# Reshaping a nanobody against a Cucumis pectinesterase inhibitor domain

The starting design was a 124-residue nanobody (VHH), and its target was a pectinesterase inhibitor domain-containing protein from Cucumis. The nanobody had no well-defined position on the target, so none of its contacts could be trusted. Every structure and every shift in binding described here came from computation, not experiment.

Target sequence: MISSNLNFGVFLFGFLLSNNVIPLNADTILSNIDTLASNICPQTSNPSFCASILENANNIDLKALIAYSLKLAHTNAGKSMTLAKALAVLTTNTLLKKQYLFCFENYDEAMCDIEKAKNDLVFGDYSGVNLAISDAMMIADDCHDSFKQPLKDMSLLPNNTKMLKDIYSIILVISSILPKNI

Starting nanobody: QVQLQESGGGLVQAGDSLRLSCAASGRTDDIVLTGWFRQAPGKEREFVAGIFPSGGMTHYADFVKGRFTISRDNVKNTVYLQMNSLKPEDTAVYYCAAVAYYSSGSPDNLVDYWGQGTQVTVSS

Numbering runs sequentially along each chain, without an antibody scheme. Mutations were always in the nanobody, and each round was built on and compared with the best design so far, called the reference.

## Round 1

Val32Trp + Leu33Val + Leu110Glu altered two CDR1 residues and one in CDR3, none with known partners. If all three were made, the prediction ran, the nanobody would bind worse. Its placement stayed uncertain, so no contact explained the loss, and the mutations were dropped.

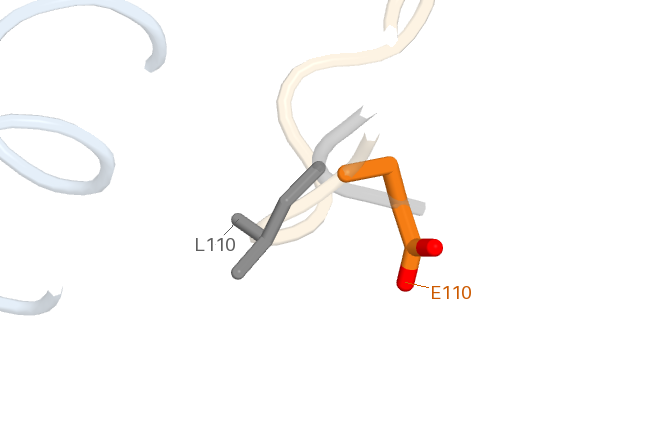
Leu110Glu, with the old binder laid onto the new pose, the old side chain gray and the new one orange; target residues, blue in these close-ups, are too distant to be drawn here. These views use one predicted model apiece and draw its polar contacts as dashes; a bond that most other predictions lack is treated as absent in the text.

## Round 2

Pro107Thr replaced a CDR3 proline that had no dependable contacts. Provided threonine was present, the modelled hold on the target stayed about the same. Thr107 lay against target Leu101 and Glu105, but these contacts brought no clear advantage, and the starting design remained the reference.

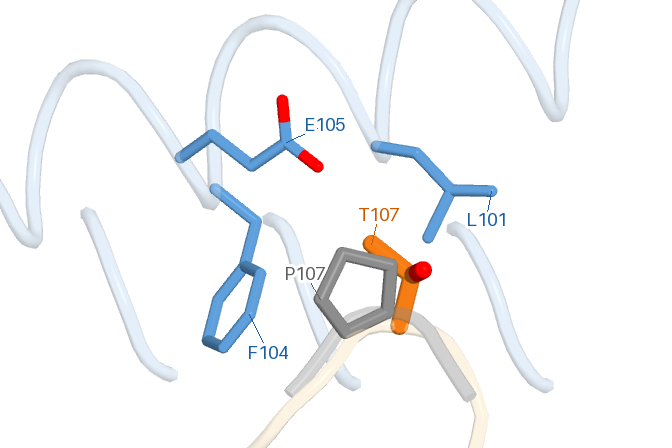
Pro107Thr with target Leu101, Phe104 and Glu105.

## Round 3

Tyr101Leu + Ser103Leu + Asp112Glu changed three CDR3 residues whose partners were undefined. On evaluation, this nanobody was predicted to bind more weakly than the reference. It found no settled position, leaving the cause unclear, and was discarded.

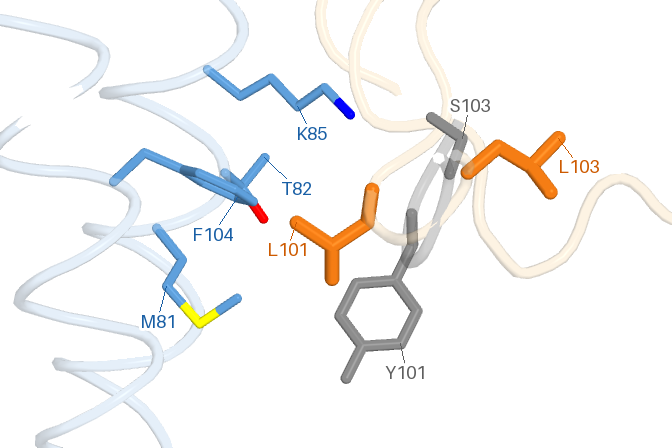
Tyr101Leu + Ser103Leu near target Met81, Thr82, Lys85 and Phe104, with the old binder laid onto the new pose.

## Round 4

Leu33Glu + Tyr101Phe + Tyr102His put a charge into CDR1 and replaced both tyrosines of the CDR3 pair, all without established contacts. When these went in, predicted affinity fell. The variant could not be placed reliably, so there was no telling which mutation mattered, and none was kept.

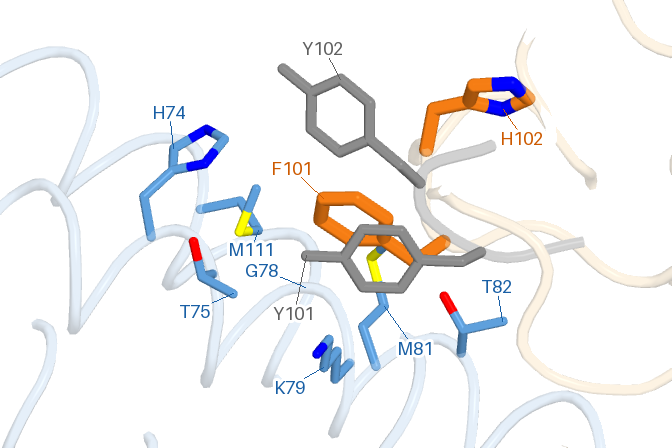
Tyr101Phe + Tyr102His near target residues including His74, Lys79, Met81 and Thr82.

## Round 5

Tyr102Asn + Gly105Ile + Leu110Gln rewrote three CDR3 positions, again with no known partners. If the set was introduced, binding was expected to worsen. No clear interface emerged to show whether losing two large side chains or crowding the glycine site was responsible. The reference stood.

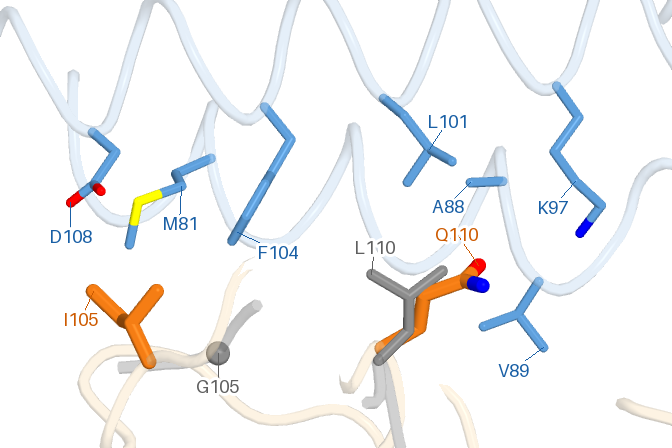
Leu110Gln + Gly105Ile near target residues including Met81, Val89, Leu101, Phe104 and Asp108.

## Round 6

Val32Ile added one carbon to a CDR1 side chain whose surroundings were unresolved. With isoleucine present, the computed hold loosened. The position may be sensitive to size, though without a trustworthy complex that was only a guess. Valine stayed.

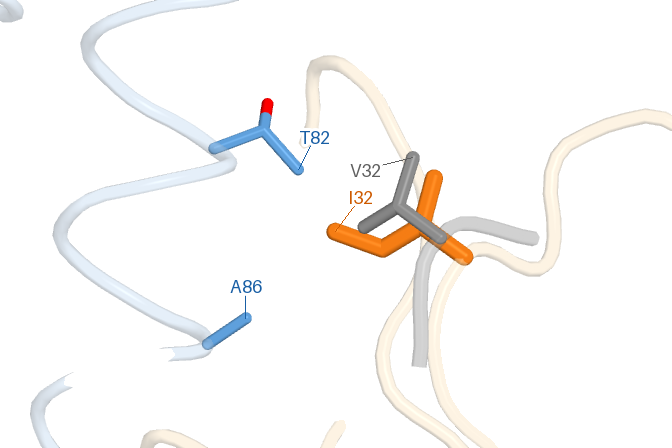
Val32Ile with target Thr82 and Ala86.

## Round 7

Val32Phe + Leu110Phe + Asp112Gln brought aromatic rings into CDR1 and CDR3 and removed a CDR3 charge, at sites with no assignable contacts. This variant was evaluated as a weaker predicted binder than the reference. Its orientation remained ambiguous, offering no explanation, and it was set aside.

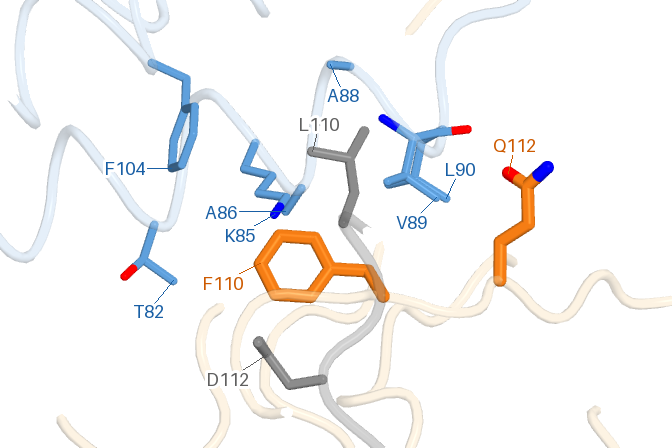
Leu110Phe + Asp112Gln near target residues including Lys85, Ala86, Val89 and Phe104.

## Round 8

Ser103Gly removed a CDR3 side chain that had no identifiable partner. When glycine went in, predicted affinity rose, and this design became the reference.

The nanobody now had a definable position on the target, yet Gly103 itself only grazed target Lys85. The benefit was therefore probably indirect: glycine permits backbone angles that serine disfavors, and may have let the loop settle against the target's helices.

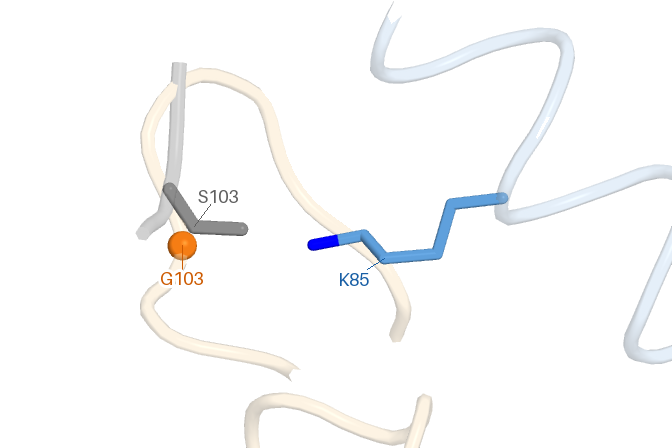
Ser103Gly with target Lys85.

## Round 9

Val99Gln + Ala100Ser + Gly105Gln made three CDR3 positions more polar. Val99 had rested on target Lys85 and Ala86, while Ala100 brushed target Thr82 and Lys85, and Gly105 brushed target Lys85 and Phe104. If all three were changed, the nanobody was predicted to bind far worse.

The defined binding position was lost, and the set was rejected. Putting an amide into the valine's nonpolar contact was a plausible cause, but the three effects could not be separated.

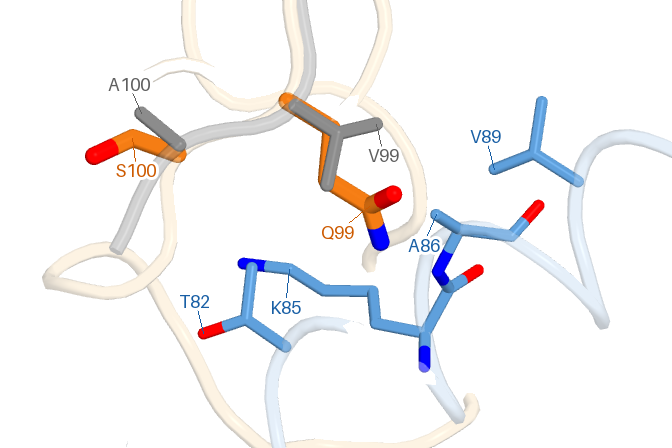
Val99Gln + Ala100Ser near target Thr82, Lys85, Ala86 and Val89, with the variant laid onto the earlier design's pose.

## Round 10

Pro107Arg replaced the CDR3 proline, which now sat against target Phe104 and Glu105. Provided arginine was there, the modelled hold tightened, and the mutation was carried forward.

Arg107 lay along target Leu101 and Glu105 and formed a salt bridge with the glutamate. Threonine had reached the same two residues without a gain, albeit in the starting design, which suggested that charge and reach mattered more than simply removing proline.

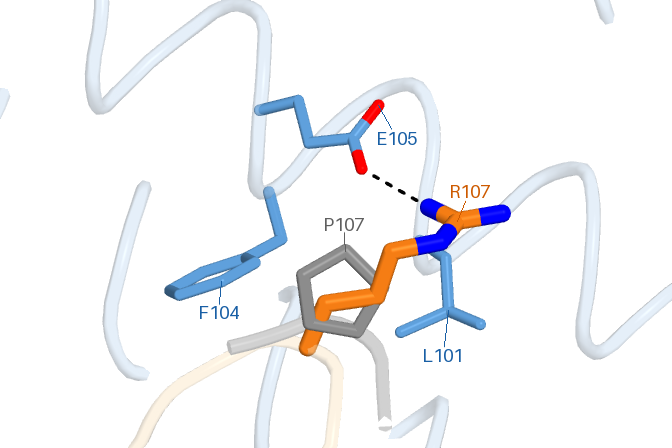
Pro107Arg with target Leu101, Phe104 and Glu105.

## Round 11

Phe52Leu + Gly105Arg + Ser106Asp combined one CDR2 mutation with two in CDR3. Phe52 had covered target Leu83, Ala86 and Leu90. Gly105 had only skimmed target Lys85 and Phe104, and Ser106 the same phenylalanine. On evaluation, the variant was predicted to bind more strongly, and it became the reference.

Arg105 ran across target Met81, Asp108 and Met111 and made salt bridges to target Asp108 and Glu115. Leu52 kept only target Leu90, and Asp106 still just brushed target Phe104. Elsewhere, nanobody Val32 gained target Leu83, and the backbone of nanobody Ser104 hydrogen-bonded to target Lys85. Arg107 traded target Leu101 for Phe104, while nanobody Leu33 and Leu110 lost target Leu90 and Ala88, respectively.

Arginine suits such a site, with a greasy stem for the methionines and a charged tip for the acids. That was the likeliest source of the gain, although no variant isolated it.

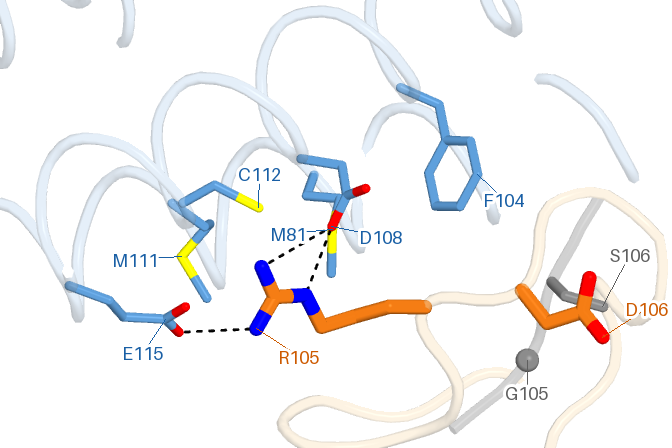
Gly105Arg + Ser106Asp with target residues including Met81, Phe104, Asp108, Met111 and Glu115, the old binder laid onto the new pose.

## Round 12

Ser54Gly trimmed a CDR2 residue that made no consistent contact with the target. When it was introduced, predicted affinity held about level. Glycine found no steady partner either, as would fit a position outside the interface, and serine was retained.

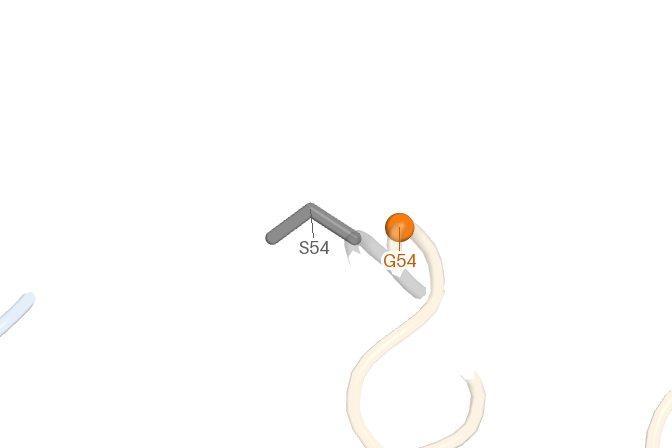
Ser54Gly, with no target residue close enough to be drawn.

## Round 13

Val32Trp + Leu33Tyr + Tyr101Val enlarged two CDR1 residues and shrank one in CDR3. Val32 had nestled against target Thr82, Leu83 and Ala86, Leu33 against target Ala86 and Val89, and Tyr101 against target Lys79 and Thr82. If these mutations were made, binding was expected to be far worse.

The nanobody no longer docked in a definite way, and the variant was dropped. The new rings may have crowded the helix, or valine may have been too short to replace the tyrosine; the combination could not distinguish these.

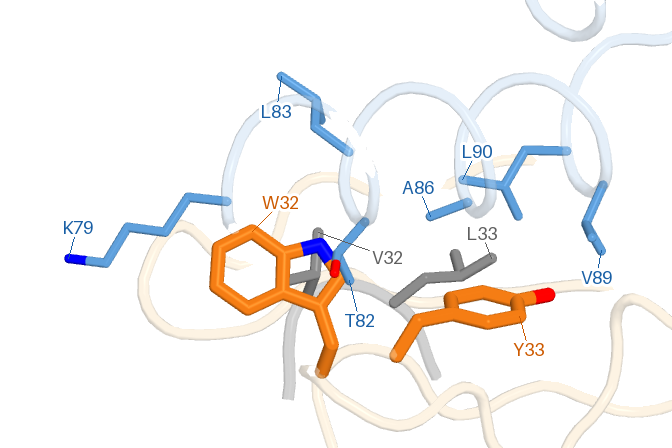
Val32Trp + Leu33Tyr near target Lys79, Thr82, Leu83, Ala86, Val89 and Leu90.

## Round 14

Val111Leu lengthened a CDR3 side chain with no regular target partner. With leucine in place, the computed hold was essentially unchanged. Leu111 reached target Val89, but the nanobody's framework Phe37 lost that same residue, so one contact seemed merely to replace another. The reference kept valine.

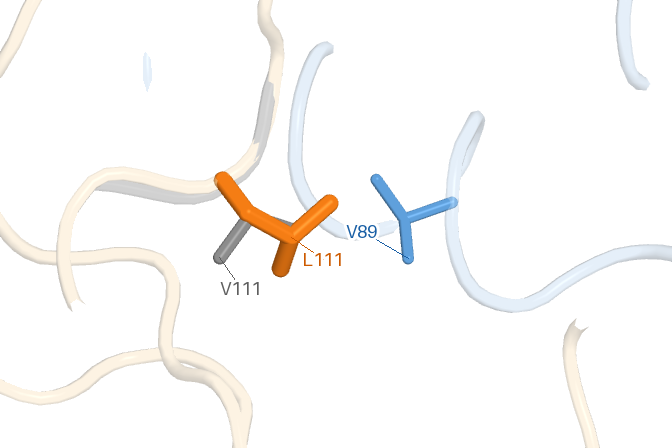
Val111Leu with target Val89.

## Round 15

Leu33Ala cut back the CDR1 leucine lying on target Ala86 and Val89. Once evaluated, this nanobody was predicted to bind about as strongly as the reference.

Ala33 touched target Leu90 instead, while nanobody Leu52 picked up target Leu87 and nanobody Val99 picked up target Val89. The neighbors apparently made up for the missing bulk. With no net gain, the mutation was not adopted.

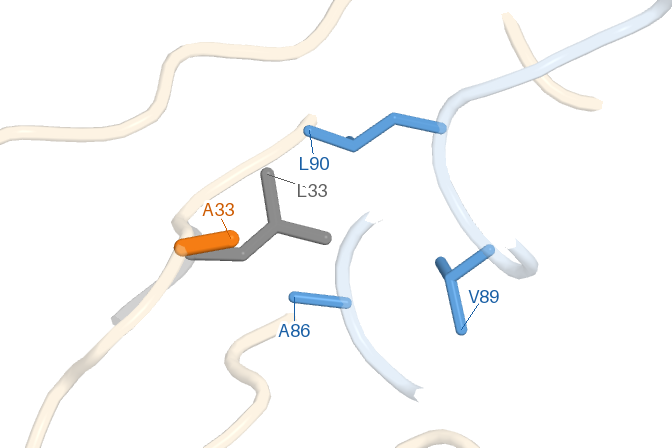
Leu33Ala with target Ala86, Val89 and Leu90.

## Round 16

Ala100His placed a ring at a CDR3 site that had only just reached target Thr82. When histidine went in, predicted affinity fell.

His100 made merely glancing contact with target Thr82 and Lys85. Nanobody Tyr101 gained target Gly78, but nanobody Val32 lost target Leu83 and Arg105 lost target Met111. The larger residue probably nudged the loops away from better packing, and alanine stayed.

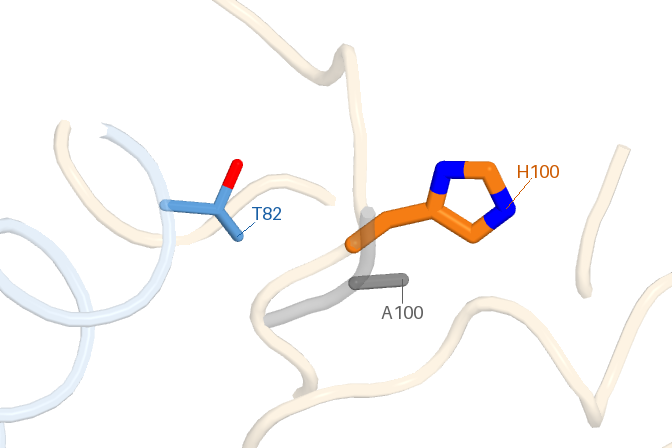
Ala100His with target Thr82.

## Round 17

Asp112Glu extended by one methylene the CDR3 acid that formed a salt bridge with target Lys85. If this mutation was made, the nanobody was predicted to bind far worse.

No reliable placement survived, and aspartate was kept. Since the charge was unchanged, geometry was the likely problem: the longer side chain may have misplaced the carboxylate or disturbed the base of the loop.

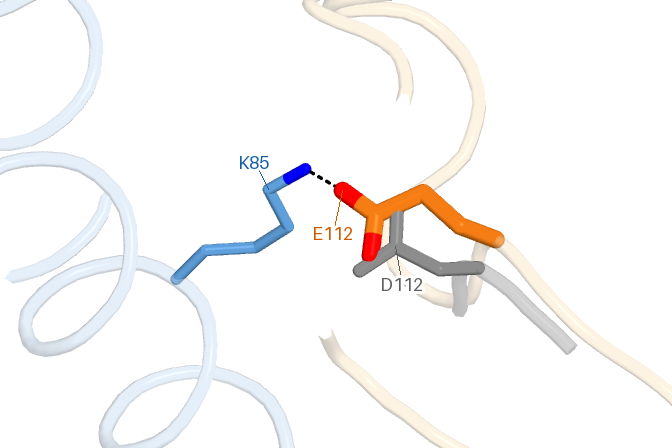
Asp112Glu with target Lys85.

## Round 18

Leu33Lys put a positive charge where the CDR1 leucine met target Ala86 and Val89. With lysine present, the modelled hold loosened drastically.

The complex lost its defined arrangement, and the mutation was rejected. Alanine had been tolerated, so losing leucine was unlikely to be the cause; burying a charge against a nonpolar patch was more plausible. The earlier valine, glutamate and tyrosine variants had also fared badly, but each carried other mutations.

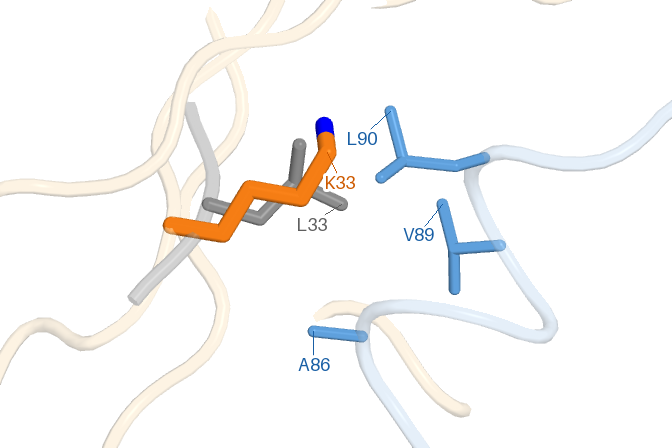
Leu33Lys with target Ala86, Val89 and Leu90.

## The final design

The best design overall came from round 11 and carried Phe52Leu + Ser103Gly + Gly105Arg + Ser106Asp + Pro107Arg. It was predicted to bind far better than the start, with moderate confidence in its interface.

Final nanobody: QVQLQESGGGLVQAGDSLRLSCAASGRTDDIVLTGWFRQAPGKEREFVAGILPSGGMTHYADFVKGRFTISRDNVKNTVYLQMNSLKPEDTAVYYCAAVAYYGSRDRDNLVDYWGQGTQVTVSS

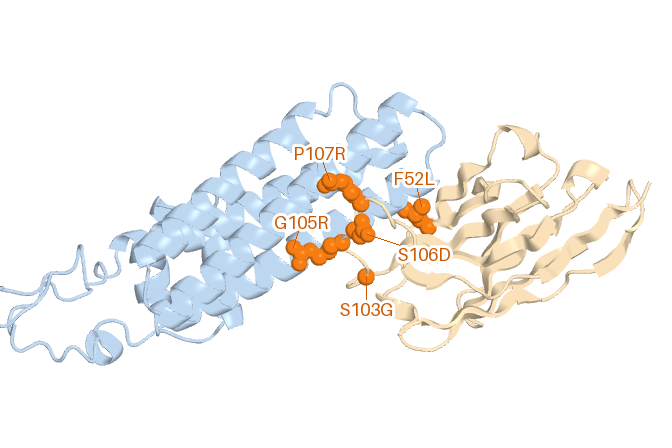
The whole final complex, with the target pale blue, the nanobody pale orange and the side chains that differ from the start as orange spheres.

## What this target wants from a binder

The predictions favored nonpolar cover for the target helix running through Lys79 to Leu90. Nanobody Val32, Leu33, Val99 and Tyr101 lay along it, Phe37 and Leu110 met target Val89, and Phe47, Leu52 and His59 gathered around target Leu90. Target Lys85 was a focal point, with packing from nanobody Val99 and Leu110, a backbone hydrogen bond from Ser104 and a salt bridge from Asp112.

On the target's acidic helical stretch from Leu101 to Glu115, the predictions favored long, positive side chains. Nanobody Arg107 lay on target Phe104 and Glu105, and Arg105, tested only in combination, paired with target Asp108 and Glu115. Glycine was preferred to serine at nanobody position 103, probably for the loop's shape.

They disfavored lysine at nanobody position 33, histidine at 100 and even the one-carbon extension of Asp112. Every variant enlarging Val32 also fared worse, though only isoleucine was tried alone. What they favored overall was a snug, mostly nonpolar fit on one helix, a short acid for target Lys85, and arginines reaching the target's acids nearby.